The binder covers a patch of a bacterial retroviral aspartyl protease where an exposed strand runs out of a partly hydrophobic loop, with more strands on one side and a helix on the other. The binder is an antibody Fv, and each round tries one or more mutations on the current lead. All structures and binding outcomes here are computational predictions, and none comes from an assay.

Target sequence: MGTFHVKFTIRNPANPERSLHLEGLVDSGAHFTQVPMTLLEQIGLIPFGTRRVQYADGTVISKPVASAEIQIGDEVTPTVILCGGPSDLILLGAFTLEGLNLGVDPVRKTLVPLIAPQA

Starting Fv: VH: QVQLVQSGGGVVQPRRSLRLSCAASGFTFSDNDMHWVRQAPGKGLEWVAVILRSGGNAYYADSVKGRFTVSRDNSKNTLYLQMNSLRAEDTSVYYCARVEPLPTDNGDSTYALGTWGQGTLVTVSS VL: QPVLTQPPSASGSPGQRVTISCSGSSSSIGIGPVNWYQQLPGTAPKLLIYSDNKRPSGVPDRFSGSKSGTSASLAISGLQSEDEAVYYCAALDLSRAGLPVFGGGTKLTVL

Backbone model:
Amino acid sequence: MGTFHVKFTIRNPANPERSLHLEGLVDSGAHFTQVPMTLLEQIGLIPFGTRRVQYADGTVISKPVASAEIQIGDEVTPTVILCGGPSDLILLGAFTLEGLNLGVDPVRKTLVPLIAPQA
Amino acid sequence: QVQLVQSGGGVVQPRRSLRLSCAASGFTFSDNDMHWVRQAPGKGLEWVAVILRSGGNAYYADSVKGRFTVSRDNSKNTLYLQMNSLRAEDTSVYYCARVEPLPTDNGDSTYALGTWGQGTLVTVSS
Amino acid sequence: QPVLTQPPSASGSPGQRVTISCSGSSSSIGIGPVNWYQQLPGTAPKLLIYSDNKRPSGVPDRFSGSKSGTSASLAISGLQSEDEAVYYCAALDLSRAGLPVFGGGTKLTVL
Repeated sequence: MGTFHVKFTIRNPANPERSLHLEGLVDSGAHFTQVPMTLLEQIGLIPFGTRRVQYADGTVISKPVASAEIQIGDEVTPTVILCGGPSDLILLGAFTLEGLNLGVDPVRKTLVPLIAPQA
Repeated sequence: QVQLVQSGGGVVQPRRSLRLSCAASGFTFSDNDMHWVRQAPGKGLEWVAVILRSGGNAYYADSVKGRFTVSRDNSKNTLYLQMNSLRAEDTSVYYCARVEPLPTDNGDSTYALGTWGQGTLVTVSS
Repeated sequence: QPVLTQPPSASGSPGQRVTISCSGSSSSIGIGPVNWYQQLPGTAPKLLIYSDNKRPSGVPDRFSGSKSGTSASLAISGLQSEDEAVYYCAALDLSRAGLPVFGGGTKLTVL
């Protein structure tokens, strides 16, 4: 199981000039993309609810969530962002990567295009 | 017992100003983000503004940016809408509404406008 | 182009089932919760459905909501004369900073 970092852009489409260029950790265990709240505030994102999340030690907490646009390369997707605290990692989650048509190659430590199975 | 009681409406000439008030009771006002939503006569609902519970962040619809200012006084449990440079198209019933965290699955929550004031008519006539 | 599109009207007879659609996009209905509001004549809106398909306390179970992809639906079964109202869908609009947006409303007439 490999982890690696990927550069991405996060933006609020209403304020495209205030996008952020970030580096996020790709970890196969993360469902939600997570960004510290202080960074999300710079681009004006507002939480719309909370989600319970479980850490590896078994603790469960509720975190705010907001919607944002994420871009990697030529792929862009609207996605749900977990609003992290100041010490939380920037994570790229499975929900966002699937919206970008990207999968994870954990051996090569890279993102790969998703090829959807056909019946 | 949860209530939002509105005041401050009326008839006003174009390019004039008006301030609406929304007095809250029956809940801890400082725990809730607050919205303004308006409805022109015979028309649908239009979102106007939100102010977050701390009072430090406010966001506006494009149709009112630069003319309207939302504010709150948590010590008085009151939400305000200052409307400047009023236009005929601002004629509407104005509602204040409280954001409520409502339970979903697995202890998650979502926000919705769960409590509404009674509405205040503002008429801008030339 | 409106962010959320609803039919302007709907009708049904007492006891029947009516559905009201709400069409959005991957940047609205597709990314966040859909709420429904009922506005009876001369009154403030009332939250009817939240988070796509959940009912607040006090809303009868003959009201139901659903979402599929970028579209949402409100269904009313066992239609009653007091259901005559305007129904609004609401969602977040990512193109407007994730701020809320309402559909144009559907005026339901009970025949």

Binder residues carry H: for the heavy chain or L: for the light chain, and target residues have no prefix. Numbering is sequential along each chain and follows no antibody scheme.

At the start, CDR-H3 lies along the exposed strand, with H:Y111, H:S109, H:D108 and H:N106 hydrogen-bonding to the stretch from F48 to R52. H:Y59 and L:L99 rest against I46, while L:P33 and L:L92 meet F48. L:I31 and L:L94 cover the surface around S67 and P78.

## Round 1: H:Y111I

With H:Y111I, the modelled interaction gets much weaker. The CDR-H3 tyrosine lies across P47, F48 and G49 and pairs its backbone with that of F48. The isoleucine variant cannot be placed reliably on the target. A short, branched side chain probably cannot replace the broad ring that helps seat this loop, and the tyrosine stays.

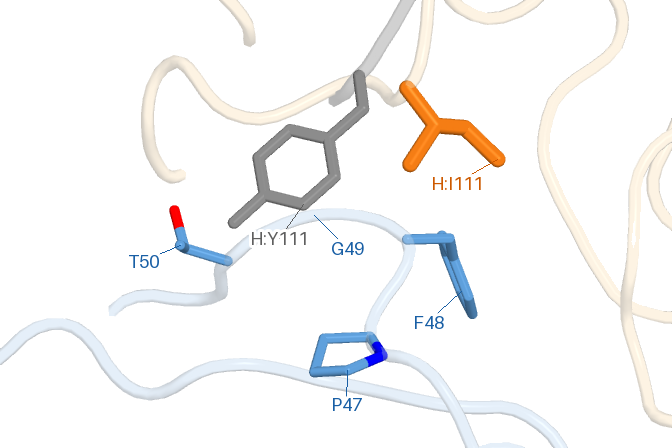
H:Y111I is laid onto the earlier pose beside P47, F48, G49 and T50, with the old side chain in gray, the new one in orange and target residues in blue. In every panel, a dashed line is a polar contact in that particular model; the discussion ignores those that don't recur across predictions.

## Round 2: L:I31L

L:I31L leaves the modelled interaction about the same. The CDR-L1 isoleucine touches S67, P78 and T79, whereas leucine finds no lasting partner. L:P33 and L:L94 also lose contacts, while H:N57 gains one with E41. The packing at L:31 seems dispensable, but the swap offers no advantage and is dropped.

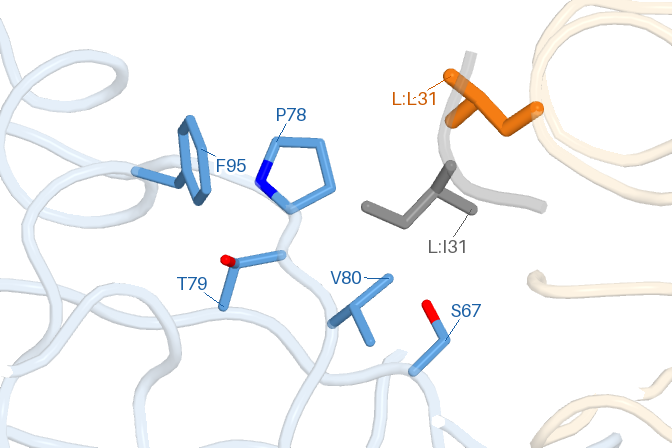
L:I31L is shown near S67, P78 and T79.

## Round 3: L:I29F

L:I29F is computed to be favorable and gives a new lead. Neither side chain at this CDR-L1 position holds a steady contact with the target. Elsewhere, H:N57 meets E41, L:I31 leaves P78 and T79, and L:P33 leaves F48. These shifts do not readily explain the gain, though the larger ring may change how the loop sits.

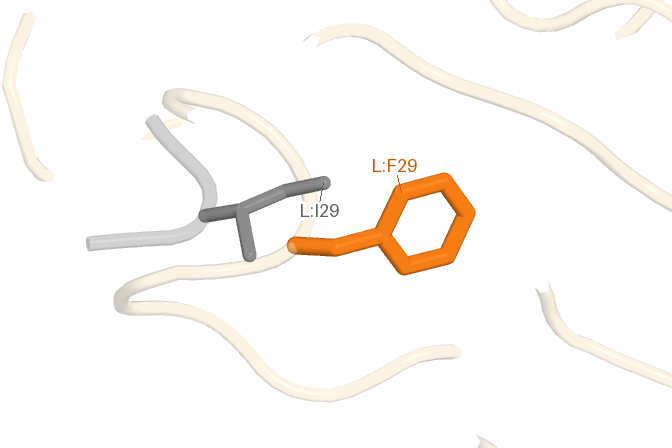
L:I29F is shown with no target residue close enough to draw.

## Round 4: H:N57S + L:L94Q

The modelled interaction gets stronger with H:N57S + L:L94Q, and both are carried forward. In CDR-H2, serine keeps the asparagine's contact with the helix residue E41 and adds a hydrogen bond, a natural pairing of hydroxyl and carboxylate. In CDR-L3, the leucine by now only grazes P13 and S67, and glutamine similarly brushes those residues and A14. The hydrogen bond is a plausible contributor, but neither mutation is tested alone.

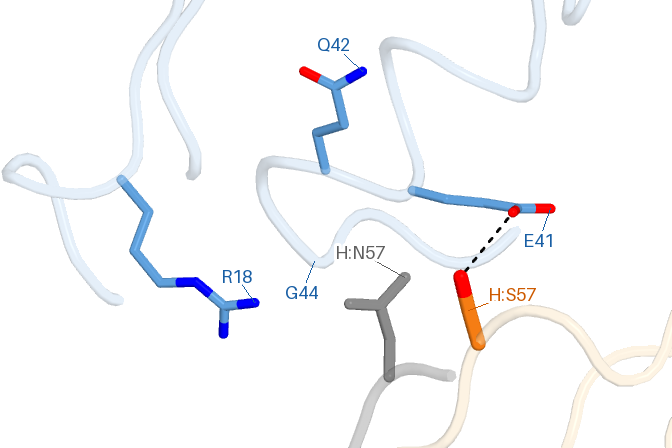
H:N57S is shown with R18, E41, Q42 and G44.

## Round 5: H:S57D

H:S57D is computed to be strongly unfavorable. The serine's hydrogen bond to E41 disappears, the aspartate hardly reaches that residue, and H:L52 loses its own contact with it. Charge repulsion is the likely cause, since neutral asparagine and serine both sit against this glutamate. The current lead keeps serine.

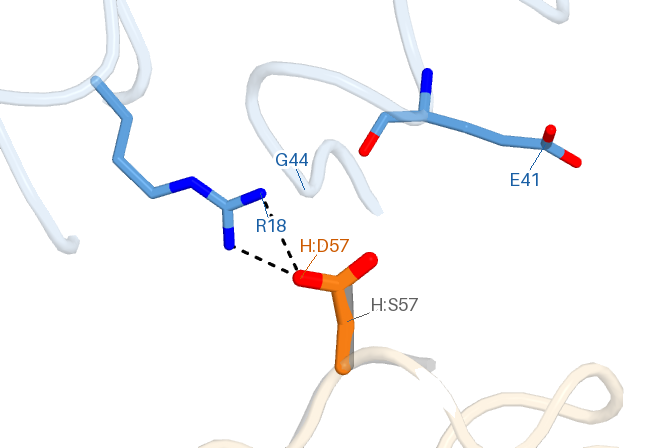
H:S57D is shown near R18, E41 and G44, with the old binder laid onto the new pose.

## Round 6: H:L52F + L:P33S

H:L52F + L:P33S strengthens the modelled interaction, and the pair joins the current lead. Where the CDR-H2 leucine reaches only E41, phenylalanine also spreads over G44, L45 and I46. A flat ring suits such a surface, because glycine leaves the backbone accessible. L:33 has no steady target contact before or after.

The rest of CDR-H2 adjusts too. H:R53 meets M37, H:S54 takes over from H:S57 in hydrogen-bonding to E41, and H:Y59 trades I46 for R18. Broader packing could explain the gain, although an indirect effect of removing the proline cannot be excluded.

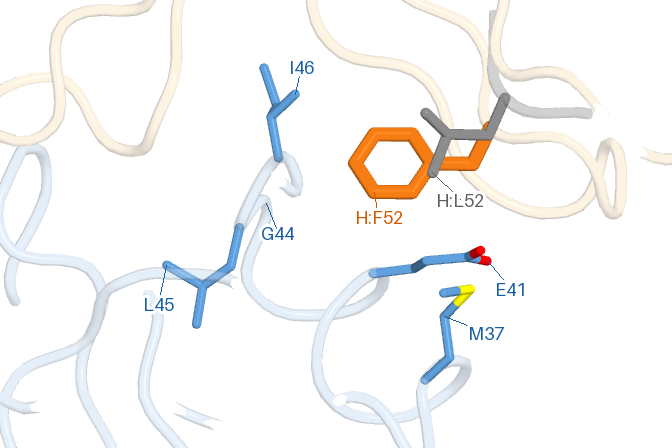
H:L52F is shown with M37, E41, G44, L45 and I46.

## Round 7: H:D33I

H:D33I is computed to be roughly neutral. The CDR-H1 aspartate sits near E41, another negative charge, and isoleucine removes that pairing while touching P47. H:V50 also reaches I46, and H:S57 bonds to the E41 backbone, but the bond from H:S54 to E41 is lost. Gains and losses may cancel, and the mutation is not kept.

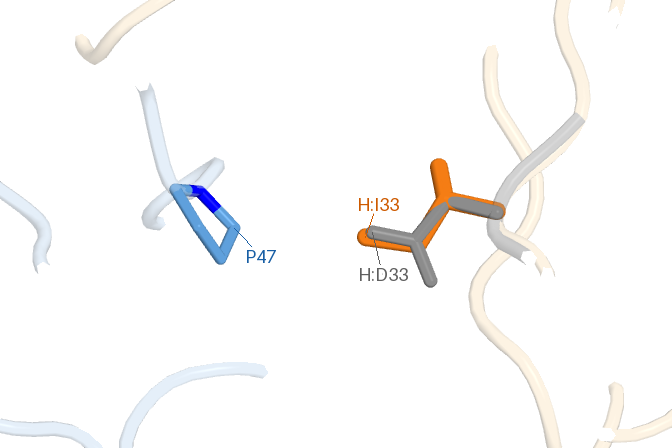
H:D33I is shown beside P47.

## Round 8: L:G32P

After L:G32P, the modelled interaction is stronger, making this variant the current lead. Neither glycine nor proline engages the target steadily, but nearby L:F29 now settles against P13, S67 and A68. Glycine allows many backbone shapes and proline few, so the mutation may hold CDR-L1 in a form that presents the phenylalanine to the target.

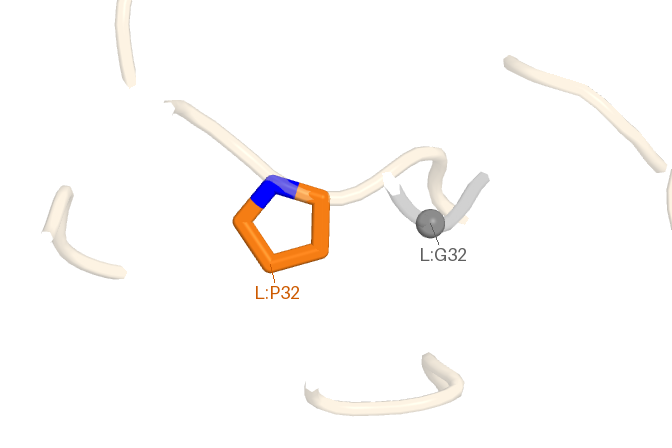
L:G32P is shown with no target residue within drawing range.

## Round 9: H:D33I + H:G114A

The pair H:D33I + H:G114A makes little difference to the modelled interaction. Isoleucine turns the aspartate's glancing contact with P47 into fuller packing, but H:S54 again loses its bond to E41. H:114, in CDR-H3, has no stable target contact as glycine or alanine. Neither mutation is adopted.

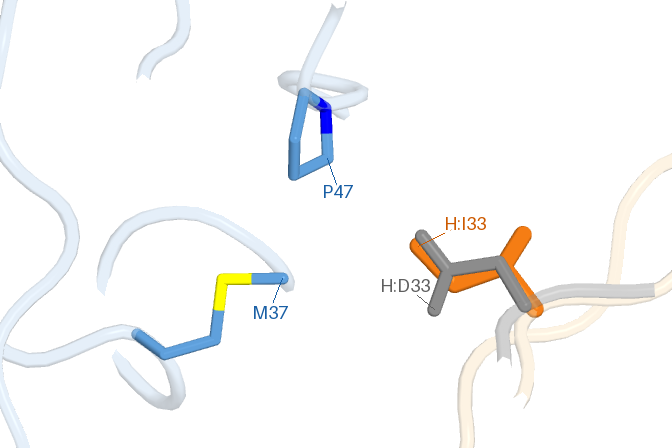
H:D33I is shown with M37 and P47.

## Round 10: H:D108S + L:L99T

H:D108S + L:L99T makes the modelled interaction far weaker, and both are discarded. The aspartate lies against R51 and hydrogen-bonds to the R52 backbone, whereas serine only skims T50 and R51. In CDR-L3, threonine keeps little of the leucine's contact with I46. Backbone hydrogen bonds from H:N106 to R52 and from H:S109 to T50 also go, as does the contact of L:F29 with P13.

An acidic side chain plausibly suits this arginine-bearing end of the strand, just as leucine suits the nonpolar I46. With both changed at once, the loss cannot be assigned to either.

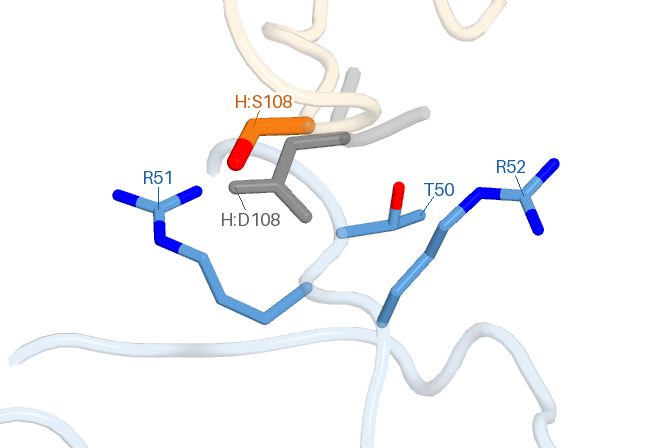
H:D108S is shown alongside T50, R51 and R52.

## Round 11: H:G114A

On its own, H:G114A leaves the modelled interaction essentially unchanged. Neither residue has a lasting contact with the target, and no contacts shift elsewhere. The added methyl group appears tolerated, but the current lead keeps glycine.

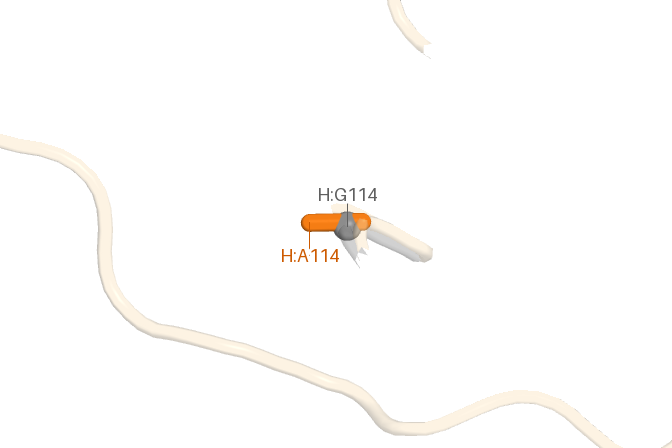
H:G114A is shown with no target residue near enough to appear.

## Round 12: H:D33I

H:D33I, now tried alone on the lead carrying L:P32, is computed to be about neutral. Contact with P47 becomes fuller and H:F52 reaches M37, while hydrogen bonds from H:S54 to E41 and from H:S109 to the T50 backbone are lost. Each appearance of this isoleucine comes with loss of the H:S54 bond, which suggests a recurring trade. The aspartate stays.

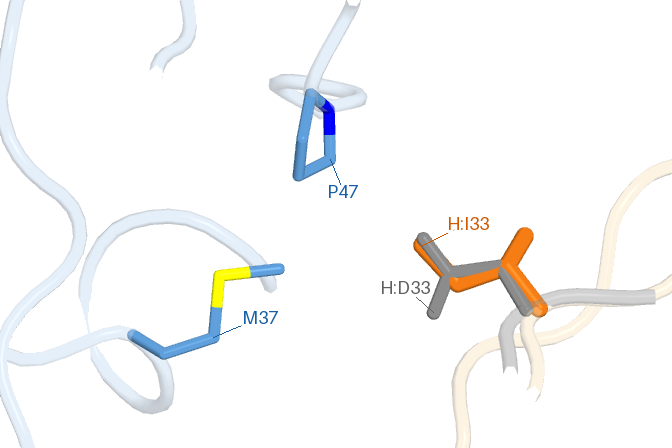
H:D33I is shown next to M37 and P47.

## Round 13: H:G114A + L:L99V

With H:G114A + L:L99V, the modelled interaction holds about level, and the current lead is retained. H:114 still has no steady partner. Valine only brushes I46, where leucine packs against it, and L:A97 gains a contact with P13.

Close packing at L:99 therefore looks negotiable. The large loss in round 10 may owe more to H:D108S or to threonine's polarity than to a shorter side chain here.

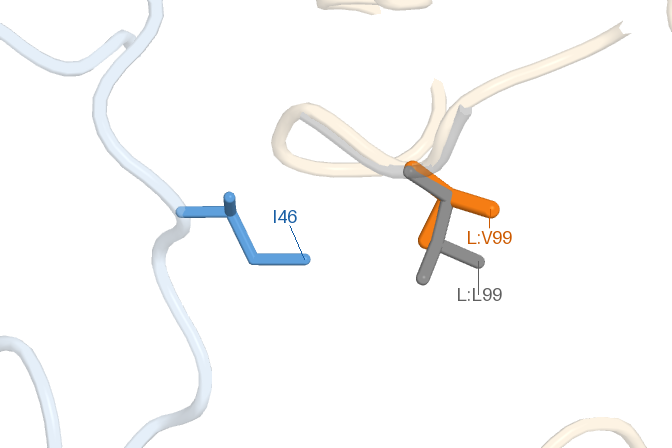
L:L99V is shown beside I46.

## Round 14: H:S54N + H:S109R

H:S54N + H:S109R is computed to be highly unfavorable and is set aside. In the current lead, H:S54 bonds to E41, and H:S109 bonds to T50 through both backbone and side chain. The variant has no dependable pose from which to read new contacts. Arginine may be too bulky for the close fit along the strand, and asparagine may disturb the bond to E41, but their effects are not separated.

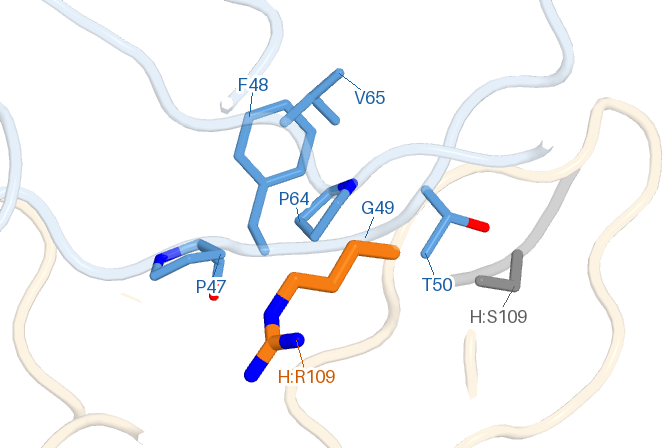
H:S109R is laid onto the earlier pose near F48, G49, T50 and P64.

## Round 15: L:S28Q + L:G98D

The modelled interaction gets weaker with L:S28Q + L:G98D, so neither is kept. Glutamine loses the serine's faint contact with P78. The aspartate, replacing a glycine that grazes I46, lies against F48 and S67 and hydrogen-bonds to the side chain and backbone of S67. L:I31 also reaches F48, and the H:S109 backbone bonds to R51.

Across the interface, however, H:F52 leaves L45, and both H:S54 and H:S57 lose contacts with E41. The new contacts may come at the price of unseating CDR-H2, a reason to judge a mutation by the whole interface.

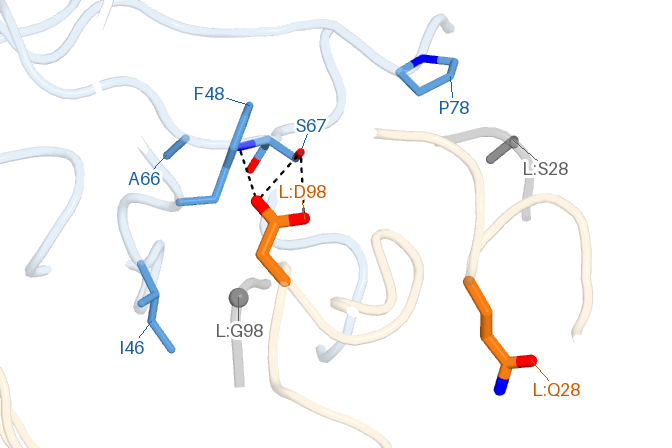
L:G98D and L:S28Q are shown with I46, F48, S67 and P78.

## The final design

The best design is the lead from round 8, carrying H:L52F + H:N57S + L:I29F + L:G32P + L:P33S + L:L94Q. Its modelled interaction is much stronger than that of the starting Fv, and its interface is predicted with confidence.

Final Fv: VH: QVQLVQSGGGVVQPRRSLRLSCAASGFTFSDNDMHWVRQAPGKGLEWVAVIFRSGGSAYYADSVKGRFTVSRDNSKNTLYLQMNSLRAEDTSVYYCARVEPLPTDNGDSTYALGTWGQGTLVTVSS VL: QPVLTQPPSASGSPGQRVTISCSGSSSSFGIPSVNWYQQLPGTAPKLLIYSDNKRPSGVPDRFSGSKSGTSASLAISGLQSEDEAVYYCAALDQSRAGLPVFGGGTKLTVL

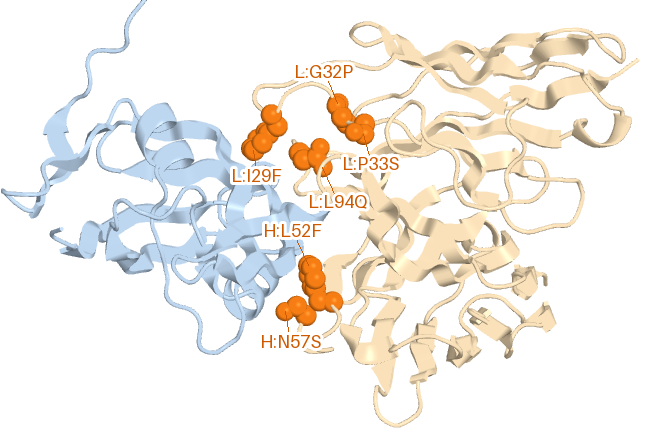
The final complex is shown with the target in pale blue, the binder in pale orange and the side chains that differ from the start as orange spheres.

## What this target wants

Along the strand from F48 to R52, the predictions favor keeping the CDR-H3 contacts intact. That means an aromatic ring at H:111 and, on the evidence of paired mutations, a small hydroxyl side chain at H:109 and aspartate at H:108.

Around E41 and the loop leading to I46, they favor a CDR-H2 with phenylalanine at H:52 and small, neutral, polar residues at H:54 and H:57. In the light chain, the preferred arrangement puts phenylalanine at L:29 against P13, S67, A68 and P78, apparently helped by proline at L:32. L:L92 and L:Q94 meet F48, while either leucine or valine serves at L:99 beside I46.

The predictions argue against a negative charge at H:57, against trading the H:111 ring for isoleucine and, less certainly, against bulk at H:109. Added contacts at H:33 or L:98 bring no computed benefit in variants that also give up the hydrogen bond between H:S54 and E41.